The starting design is a 113-residue nanobody, set against a T2SS/T4P/T4SS family ATPase from Staphylococcus carnosus, or possibly one domain of it. Nobody has measured binding here: every structure and outcome is a computational prediction.

Target: MKRLLDTILTDAISKNVSDIHFIPIEKEVIIKFRIHDDLINYDNIEILTYLKLLTFMKFQAVLDVSNYHQAQSGQTTFKHQKLYNLRVSTLPLSLGIESCVIRLSPQYFYQDTDRDGPKHFYHLMNKKQGLILFTGPTGVL

Starting nanobody: DVQLQASGGGSVQAGGSLRLSCVASQNNIAGFNVGWYRQVPGSQRERVALILGSAPQYAGSVEGRFTISRDNAKNSIYLQMNNLKPEDSAVYYCRAIYGREYWGQGTQVTVSS

Here is the predicted structure of the unmutated complex.
């Protein structure tokens, strides 16, 4: 399960994805990537594979694996070139099945700069962490 | 748009092997997820194998006997099928997806007892 999750996360990072949605439908689970304002079909996996993956994600995010009756949210990290925060959120559906969303946000390391052009950008980053969740792996914002 | 051309099907005795190929044209599929599906007349098309990113996944009925692979330099997808059984007889379709879904025309596999 770790290898499968790492593959999905790495591919999502390479495509500048903000959210990964796991949507169970009957015997399959649809995986969608959110890229800016669009939800793009990434692929489908079998429900049994998803249930194992979900258990692994709950362990990683310190969720209650035995609780599938209440919405849960937790956090973990993932490193690919740089460190990312992962917010794992689960939502009960029916028949003991849950949907899941992984929100990816890069951990941003502030540098003290005194340039006016980027200065307003740095002030926004200092005020609201969520406004900088799309920071690239290297280079300038 | 992507066009997929499947080949490598045929007739083989039980216990035999076949290698299916699927060549993409008109566009590169290196960033796509790819898979093989099969269909028996009168039944729904079923997933056989897929590569999700770089992680191969298999249906339980073919795990350990089939191997999916890809060669991005040749814009191609493969399915190595070993220890074939009569139950594996079907039309096999390749698929590539990223936002949109593209299907090959299918190739017939027939396994005799």
């Amino acid at each position: 399960m770790k290898r499968l999750l790492d593959t999905i996360l790495t591919d999502a990072i390479s495509k500048n994805v903000s959210d990964i949605h796991f949507i169970p439908i009957e015997k399959e689970v649809i995986i969608k990537f959110r890229i800016h304002d669009d939800l793009i079909n990434y692929d489908n996996i079998e429900i049994l594979t998803y249930l194992k993956l979900l258990t692994f994600m709950k362990f990683q995010a310190v969720l209650d694996v035995s609780n599938y009756h209440q919405a849960q949210s937790g956090q973990t990290t993932f490193k690919h070139q740089k460190l990312y925060n992962l917010r794992v959120s689960t939502l009960p559906l029916s028949l003991g099945i849950e949907s899941c969303v992984i929100r990816l946000s890069p951990q941003y390391f502030y540098q003290d700069t005194d340039r006016d052009g980027p200065k307003h950008f740095y002030h926004l980053m200092n005020k609201k962490q969520g406004l900088i969740l799309f920071t690239g792996p290297t280079g300038v914002l | 748009d992507v066009q997929l051309q499947a080949s490598g099907g045929g007739s083989v005795q039980a216990g035999g092997s076949l290698r299916l190929s699927c060549v993409a044209s008109q566009n590169n599929i290196a960033g796509f997820n790819v898979g093989w599906y099969r269909q028996v007349p009168g039944s729904q098309r079923e997933r056989v194998a897929l590569i999700l990113g770089s992680a191969p996944q298999y249906a339980g009925s073919v795990e350990g006997r089939f191997t999916i692979s890809r060669d991005n330099a040749k814009n191609s997808i493969y399915l190595q099928m070993n220890n074939l059984k009569p139950e594996d007889s079907a039309v096999y379709y390749c698929r590539a997806i990223y936002g949109r879904e593209y299907w090959g025309q299918g190739t017939q596999v027939t396994v005799s007892s």

Residues are numbered sequentially along each chain, without an antibody numbering scheme.

The nanobody spans a target helix and a neighbouring strand. Along the strand, binder N33 in CDR1 hydrogen-bonds to the backbone of target Y42. In CDR3, R95 forms a salt bridge with target D43, while I97 and G99 meet target N41, the glycine through a backbone hydrogen bond.

On the helix, binder Y98 rests against target K15, and A55 in CDR2 against target T7. Binder L52 lies between helix and strand, touching target I8, Y42 and D43, and framework R47 pairs with target E28. Each step mutates the parent, meaning the best design so far.

## Step 1: L50Q and I97L

Does the L50Q, I97L variant hold the target more tightly?

Prediction: Seemingly yes, and it becomes the parent.

In CDR2, L50 only grazes target D43 and N44, whereas glutamine hydrogen-bonds to D43 and the backbone of N44. An amide plausibly suits this polar stretch better than a hydrocarbon. Binder residue 97, meanwhile, shifts from target N41 to Y42 and D43. Since the mutations arrive together, neither can claim the gain alone.

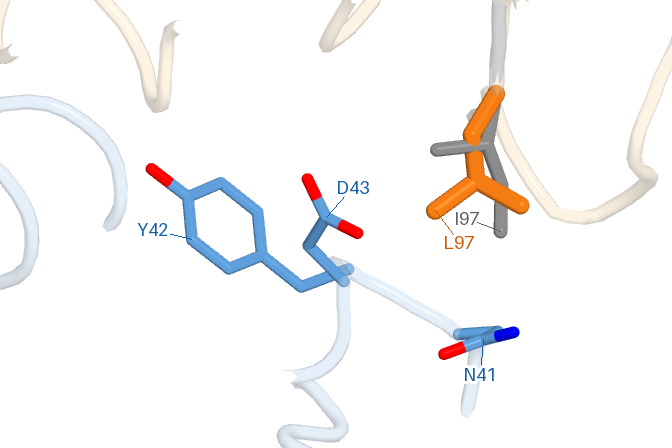
I97L beside target N41, Y42 and D43, with the old side chain gray, the new one orange and target residues blue. In every panel, a dashed line is a polar contact in that particular model; the text goes by what most predictions agree on, which may be fewer bonds.

## Step 2: N28S

How does N28S affect the bound state?

Prediction: It is essentially unaltered, so the parent stays.

Neither asparagine nor serine at this CDR1 position keeps a lasting contact with the target, so there is apparently little to gain or lose.

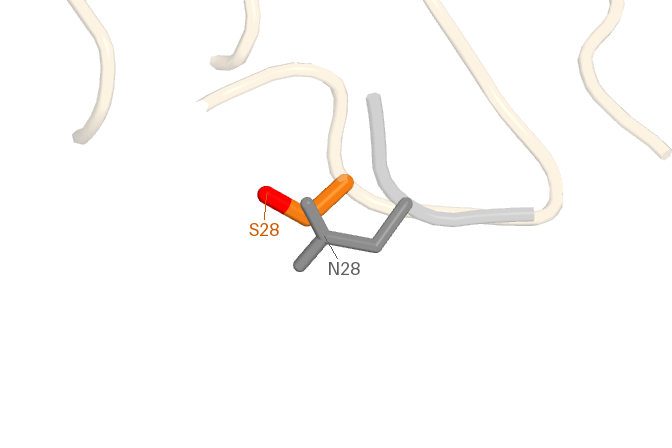
N28S, with no target residue near enough to be drawn.

## Step 3: N33D

Is the N33D version a better binder than the parent?

Prediction: No, it is far poorer, and we discard it.

Binder N33 lies against target Y42 and hydrogen-bonds to its backbone. With aspartate, the model cannot place the nanobody reliably. Aspartate has nearly the same shape, but it cannot donate a side-chain hydrogen bond and brings negative charge near target D11 and D43. Either could be responsible.

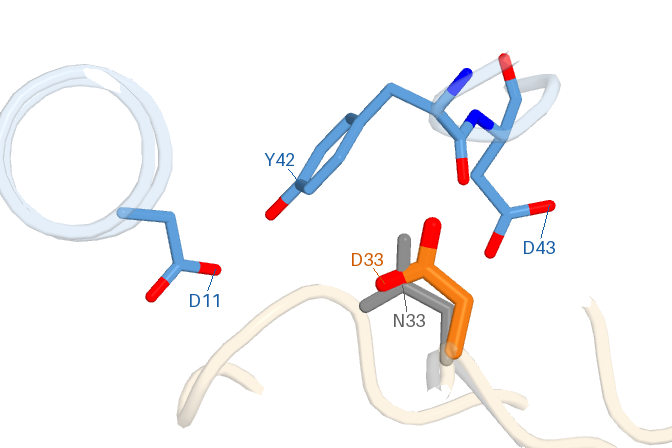
N33D laid onto the parent's pose, near target D11, Y42 and D43.

## Step 4: L52V

What does L52V do to recognition of the target?

Prediction: Recognition suffers badly, and leucine stays.

The leucine nestles against target Y42 and D43, while the valine variant has no dependable bound arrangement. Valine is shorter and branches nearer the backbone, so it probably cannot fill the space between helix and strand.

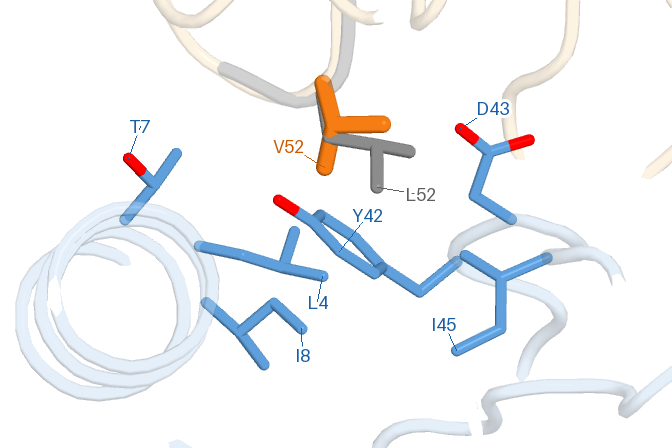
L52V among target L4, T7, I8, Y42, D43 and I45.

## Step 5: S54T and A55Y

What is the binding outcome of S54T with A55Y?

Prediction: An improvement, and both carry forward.

In the parent, S54 skims target T7 and A55 leans on it. Now the backbone of T54 hydrogen-bonds to target R3, and Y55 spreads over target R3, L4 and T7. Binder Q57 also gains a hydrogen bond to target T49. Broader coverage of the helix may be the benefit, though this step cannot divide the credit.

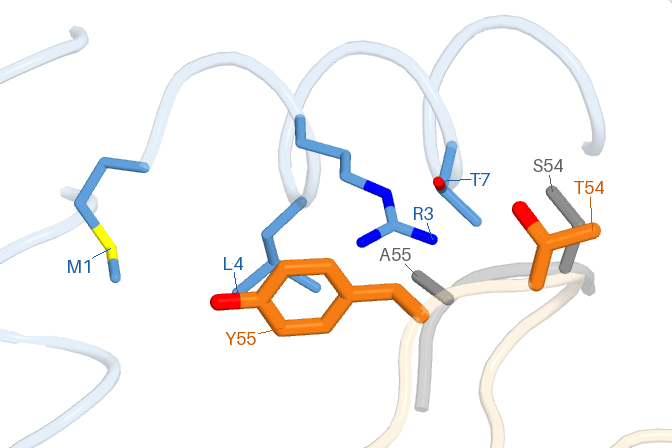
A55Y and S54T beside target M1, R3, L4 and T7.

## Step 6: L97F

Does the L97F variant grip the target more firmly?

Prediction: Seemingly not; its grip loosens sharply, so we keep leucine.

Phenylalanine retains leucine's contacts with target Y42 and D43 and adds N41, but binder Q50 loses its hydrogen bond to D43. The bulky ring may disturb the polar arrangement around that aspartate. Touching more of the target does not guarantee a better fit.

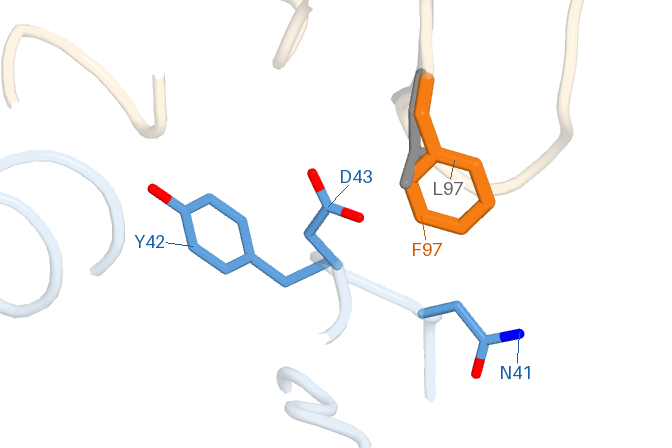
L97F against target N41, Y42 and D43.

## Step 7: T54V

How would you characterise the impact of T54V on the bound state?

Prediction: It is destabilised, and threonine stays.

Valine replaces threonine's hydroxyl with a methyl and only brushes target R3 and T7. The backbone hydrogen bond to R3 disappears, as does the bond from binder Q57 to target T49. Valine has the same backbone groups, so the effect is presumably indirect, perhaps a shift in the loop.

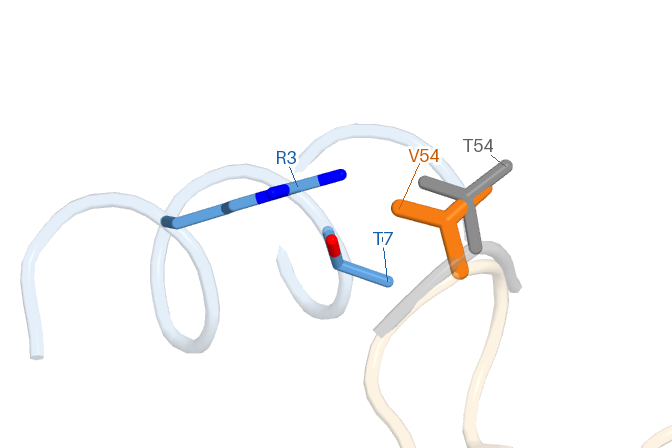
T54V next to target R3 and T7.

## Step 8: G53L and Y98L

Do G53L and Y98L together make a better binder?

Prediction: No, a much poorer one, and neither is kept.

In the parent, G53 in CDR2 lightly touches target T7 and D11, and Y98 lies along target K15. The variant's placement is too uncertain to read new contacts. Leucine may crowd the helix where glycine fits, or the lysine may need its aromatic partner; we cannot tell which.

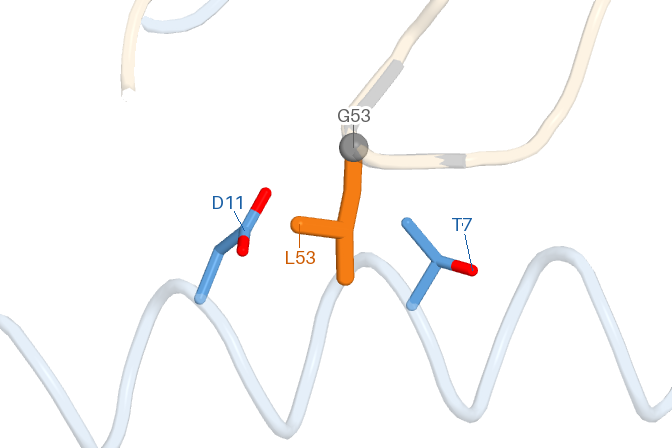
G53L laid onto the parent's pose, by target T7 and D11.

## Step 9: L52Q

How well does the L52Q variant recognise the target?

Prediction: Far less well, so the parent stands.

Leucine's fit against target Y42 and D43 gives way to a complex the model cannot settle on. Glutamine has ample reach, but its amide is probably unwelcome in a site lined largely with hydrophobic side chains.

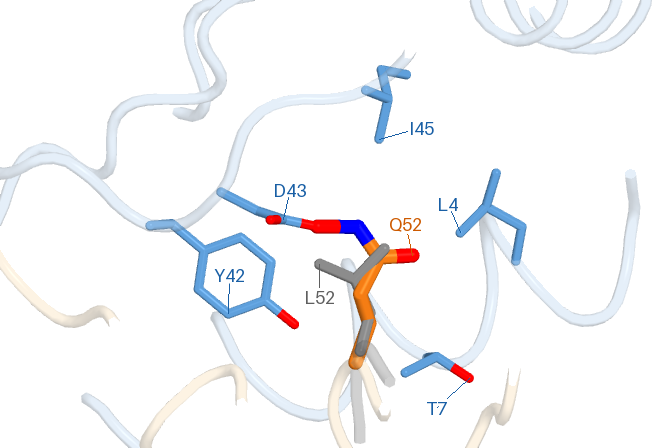
L52Q among target L4, T7, Y42, D43 and I45.

## Step 10: L52V and G99H

What happens to binding with L52V plus G99H?

Prediction: A large reduction, and both are dropped.

The parent's L52 meets target Y42 and D43, and its G99 bonds backbone to backbone with target N41. No trustworthy arrangement emerges for the variant. L52V does this much damage alone, so we learn only that histidine fails to rescue it.

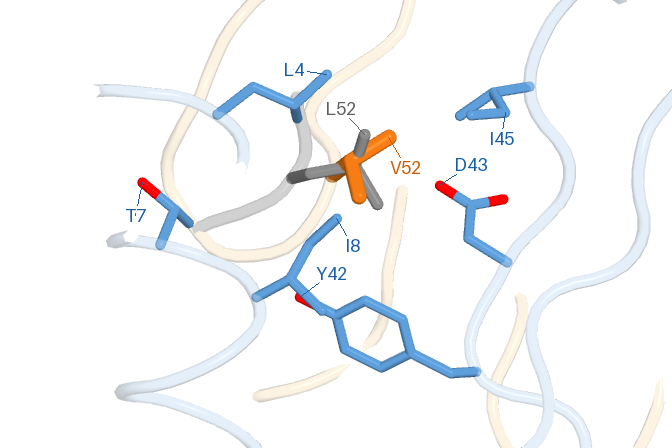
L52V surrounded by target L4, T7, I8, Y42, D43 and I45.

## Step 11: L52Y

Does the L52Y variant hold on more tightly?

Prediction: Seemingly not; its hold weakens greatly, and leucine remains.

Again, nothing reliable replaces leucine's contacts with target Y42 and D43. Tyrosine is probably too large. With smaller and polar replacements also faring badly, the site appears selective for both shape and hydrophobicity.

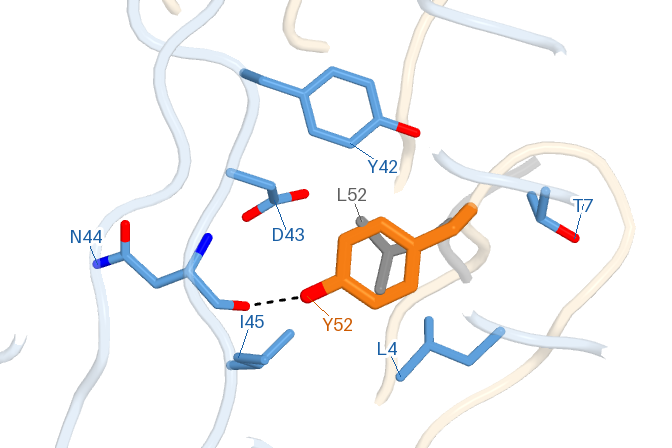
L52Y among target L4, T7, Y42, D43, N44 and I45.

## Step 12: Q57L

What is the impact of Q57L on the bound state?

Prediction: It is strongly stabilised, giving us a new parent.

This CDR2 residue trades its hydrogen bond to target T49 for nonpolar contact with the same threonine. Binder L52 now also reaches target I45, although T54 loses its backbone bond to target R3. Leucine likely extends the hydrophobic patch around L52, which can be worth more than hydrogen bonds that compete with water.

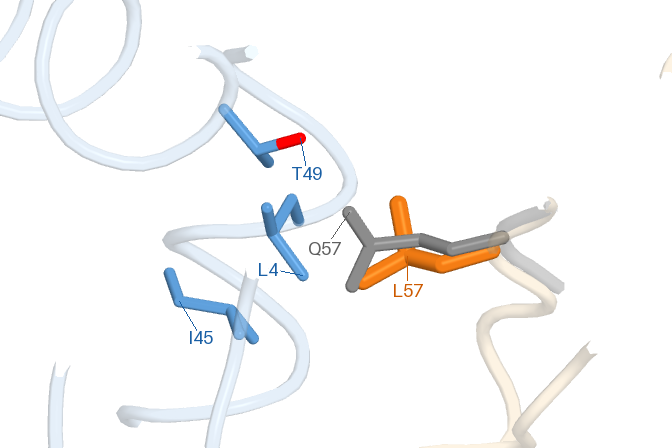
Q57L near target L4, I45 and T49.

## Step 13: Q50N and L52T

Does the version with Q50N and L52T outdo the parent?

Prediction: No, it is a far poorer binder, and we set it aside.

The shorter N50 still hydrogen-bonds to target D43 but no longer to the backbone of N44. T52 keeps touching target Y42 and D43, adds L4 and bonds to D43, yet gives up I45. Binder Y55 also leaves target T7. The loss fits the other results at position 52, but Q50N may share the blame.

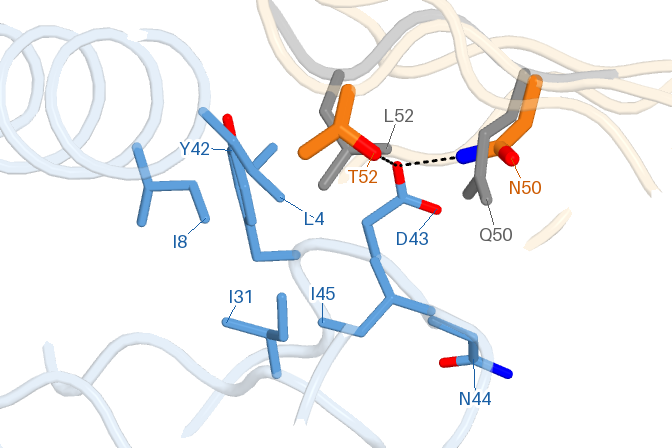
L52T and Q50N amid target L4, I8, I31, Y42, D43, N44 and I45.

## Step 14: Y55V

How does Y55V change recognition of the target?

Prediction: Recognition improves, and this variant becomes the parent.

Valine covers target R3, L4 and T7 just as tyrosine does. Binder T54 now hydrogen-bonds to target T7 through both backbone and side chain, and L52 exchanges target I45 for L4. The smaller residue may let CDR2 settle better against the helix.

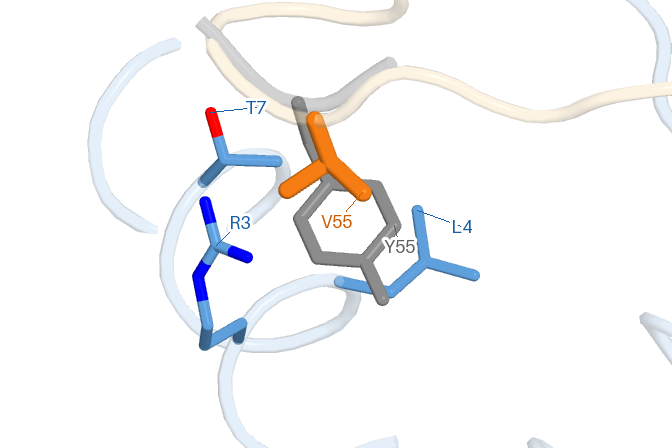
Y55V against target R3, L4 and T7.

## Step 15: G31N and G53A

What is the outcome for binding of G31N with G53A?

Prediction: A reduction, so both glycines stay.

In CDR1, G31 faintly touches target K15, while asparagine finds no steady partner. A53 presses on target D11, where glycine only skirts T7, D11 and Y42, and binder T54 loses its hydrogen bonding to T7. The added methyl may nudge the loop off the helix, though G31N could also contribute.

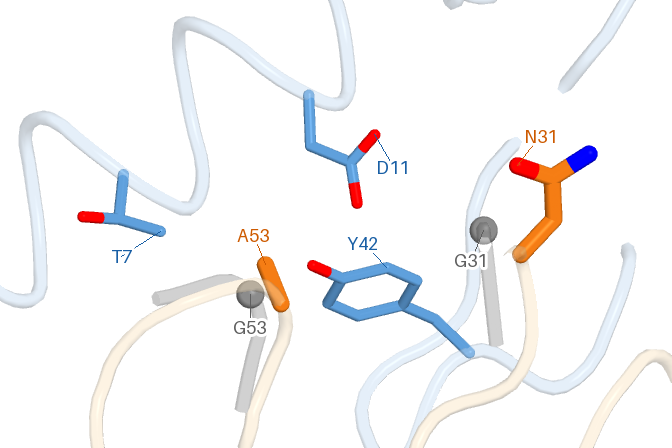
G53A and G31N, with target T7, D11 and Y42.

## What the target wants

The best design comes from step 14 and carries L50Q, S54T, A55V, Q57L and I97L. It is predicted to bind far better than the start, with a confidently modelled interface.

Final nanobody: DVQLQASGGGSVQAGGSLRLSCVASQNNIAGFNVGWYRQVPGSQRERVAQILGTVPLYAGSVEGRFTISRDNAKNSIYLQMNNLKPEDSAVYYCRALYGREYWGQGTQVTVSS

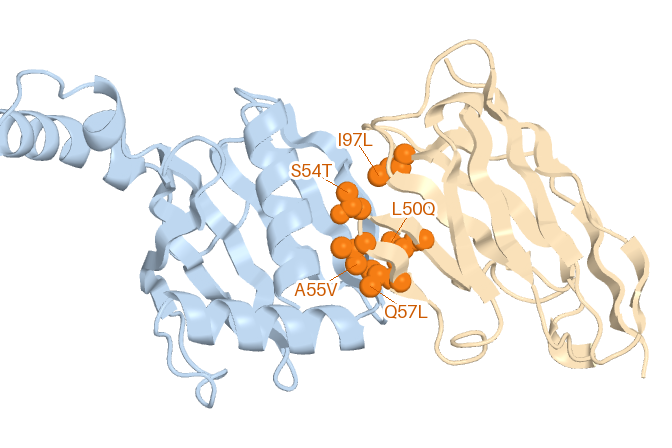
The final complex, with the target pale blue, the binder pale orange and side chains that differ from the start as orange spheres.

Along the target's strand, the predictions favor polar partners: neutral N33 for the backbone of Y42, and Q50 for D43 and the backbone of N44. Binder L97 fits beside them. The salt bridges from binder R95 to target D43 and from R47 to target E28 persist, as does the backbone bond from G99 to target N41, though their worth is not tested separately.

Toward the helix, the predictions favor well-sized hydrophobic side chains: leucine at binder position 52 between target L4, I8 and Y42, leucine at 57, and compact valine at 55. Threonine at 54 supplies hydrogen bonding to target T7, and Y98 covers target K15.

They argue against aspartate at binder position 33, phenylalanine at 97, valine at 54, and smaller, polar or aromatic replacements for L52. Position 53 seems safest as glycine, although that evidence comes only from paired mutations.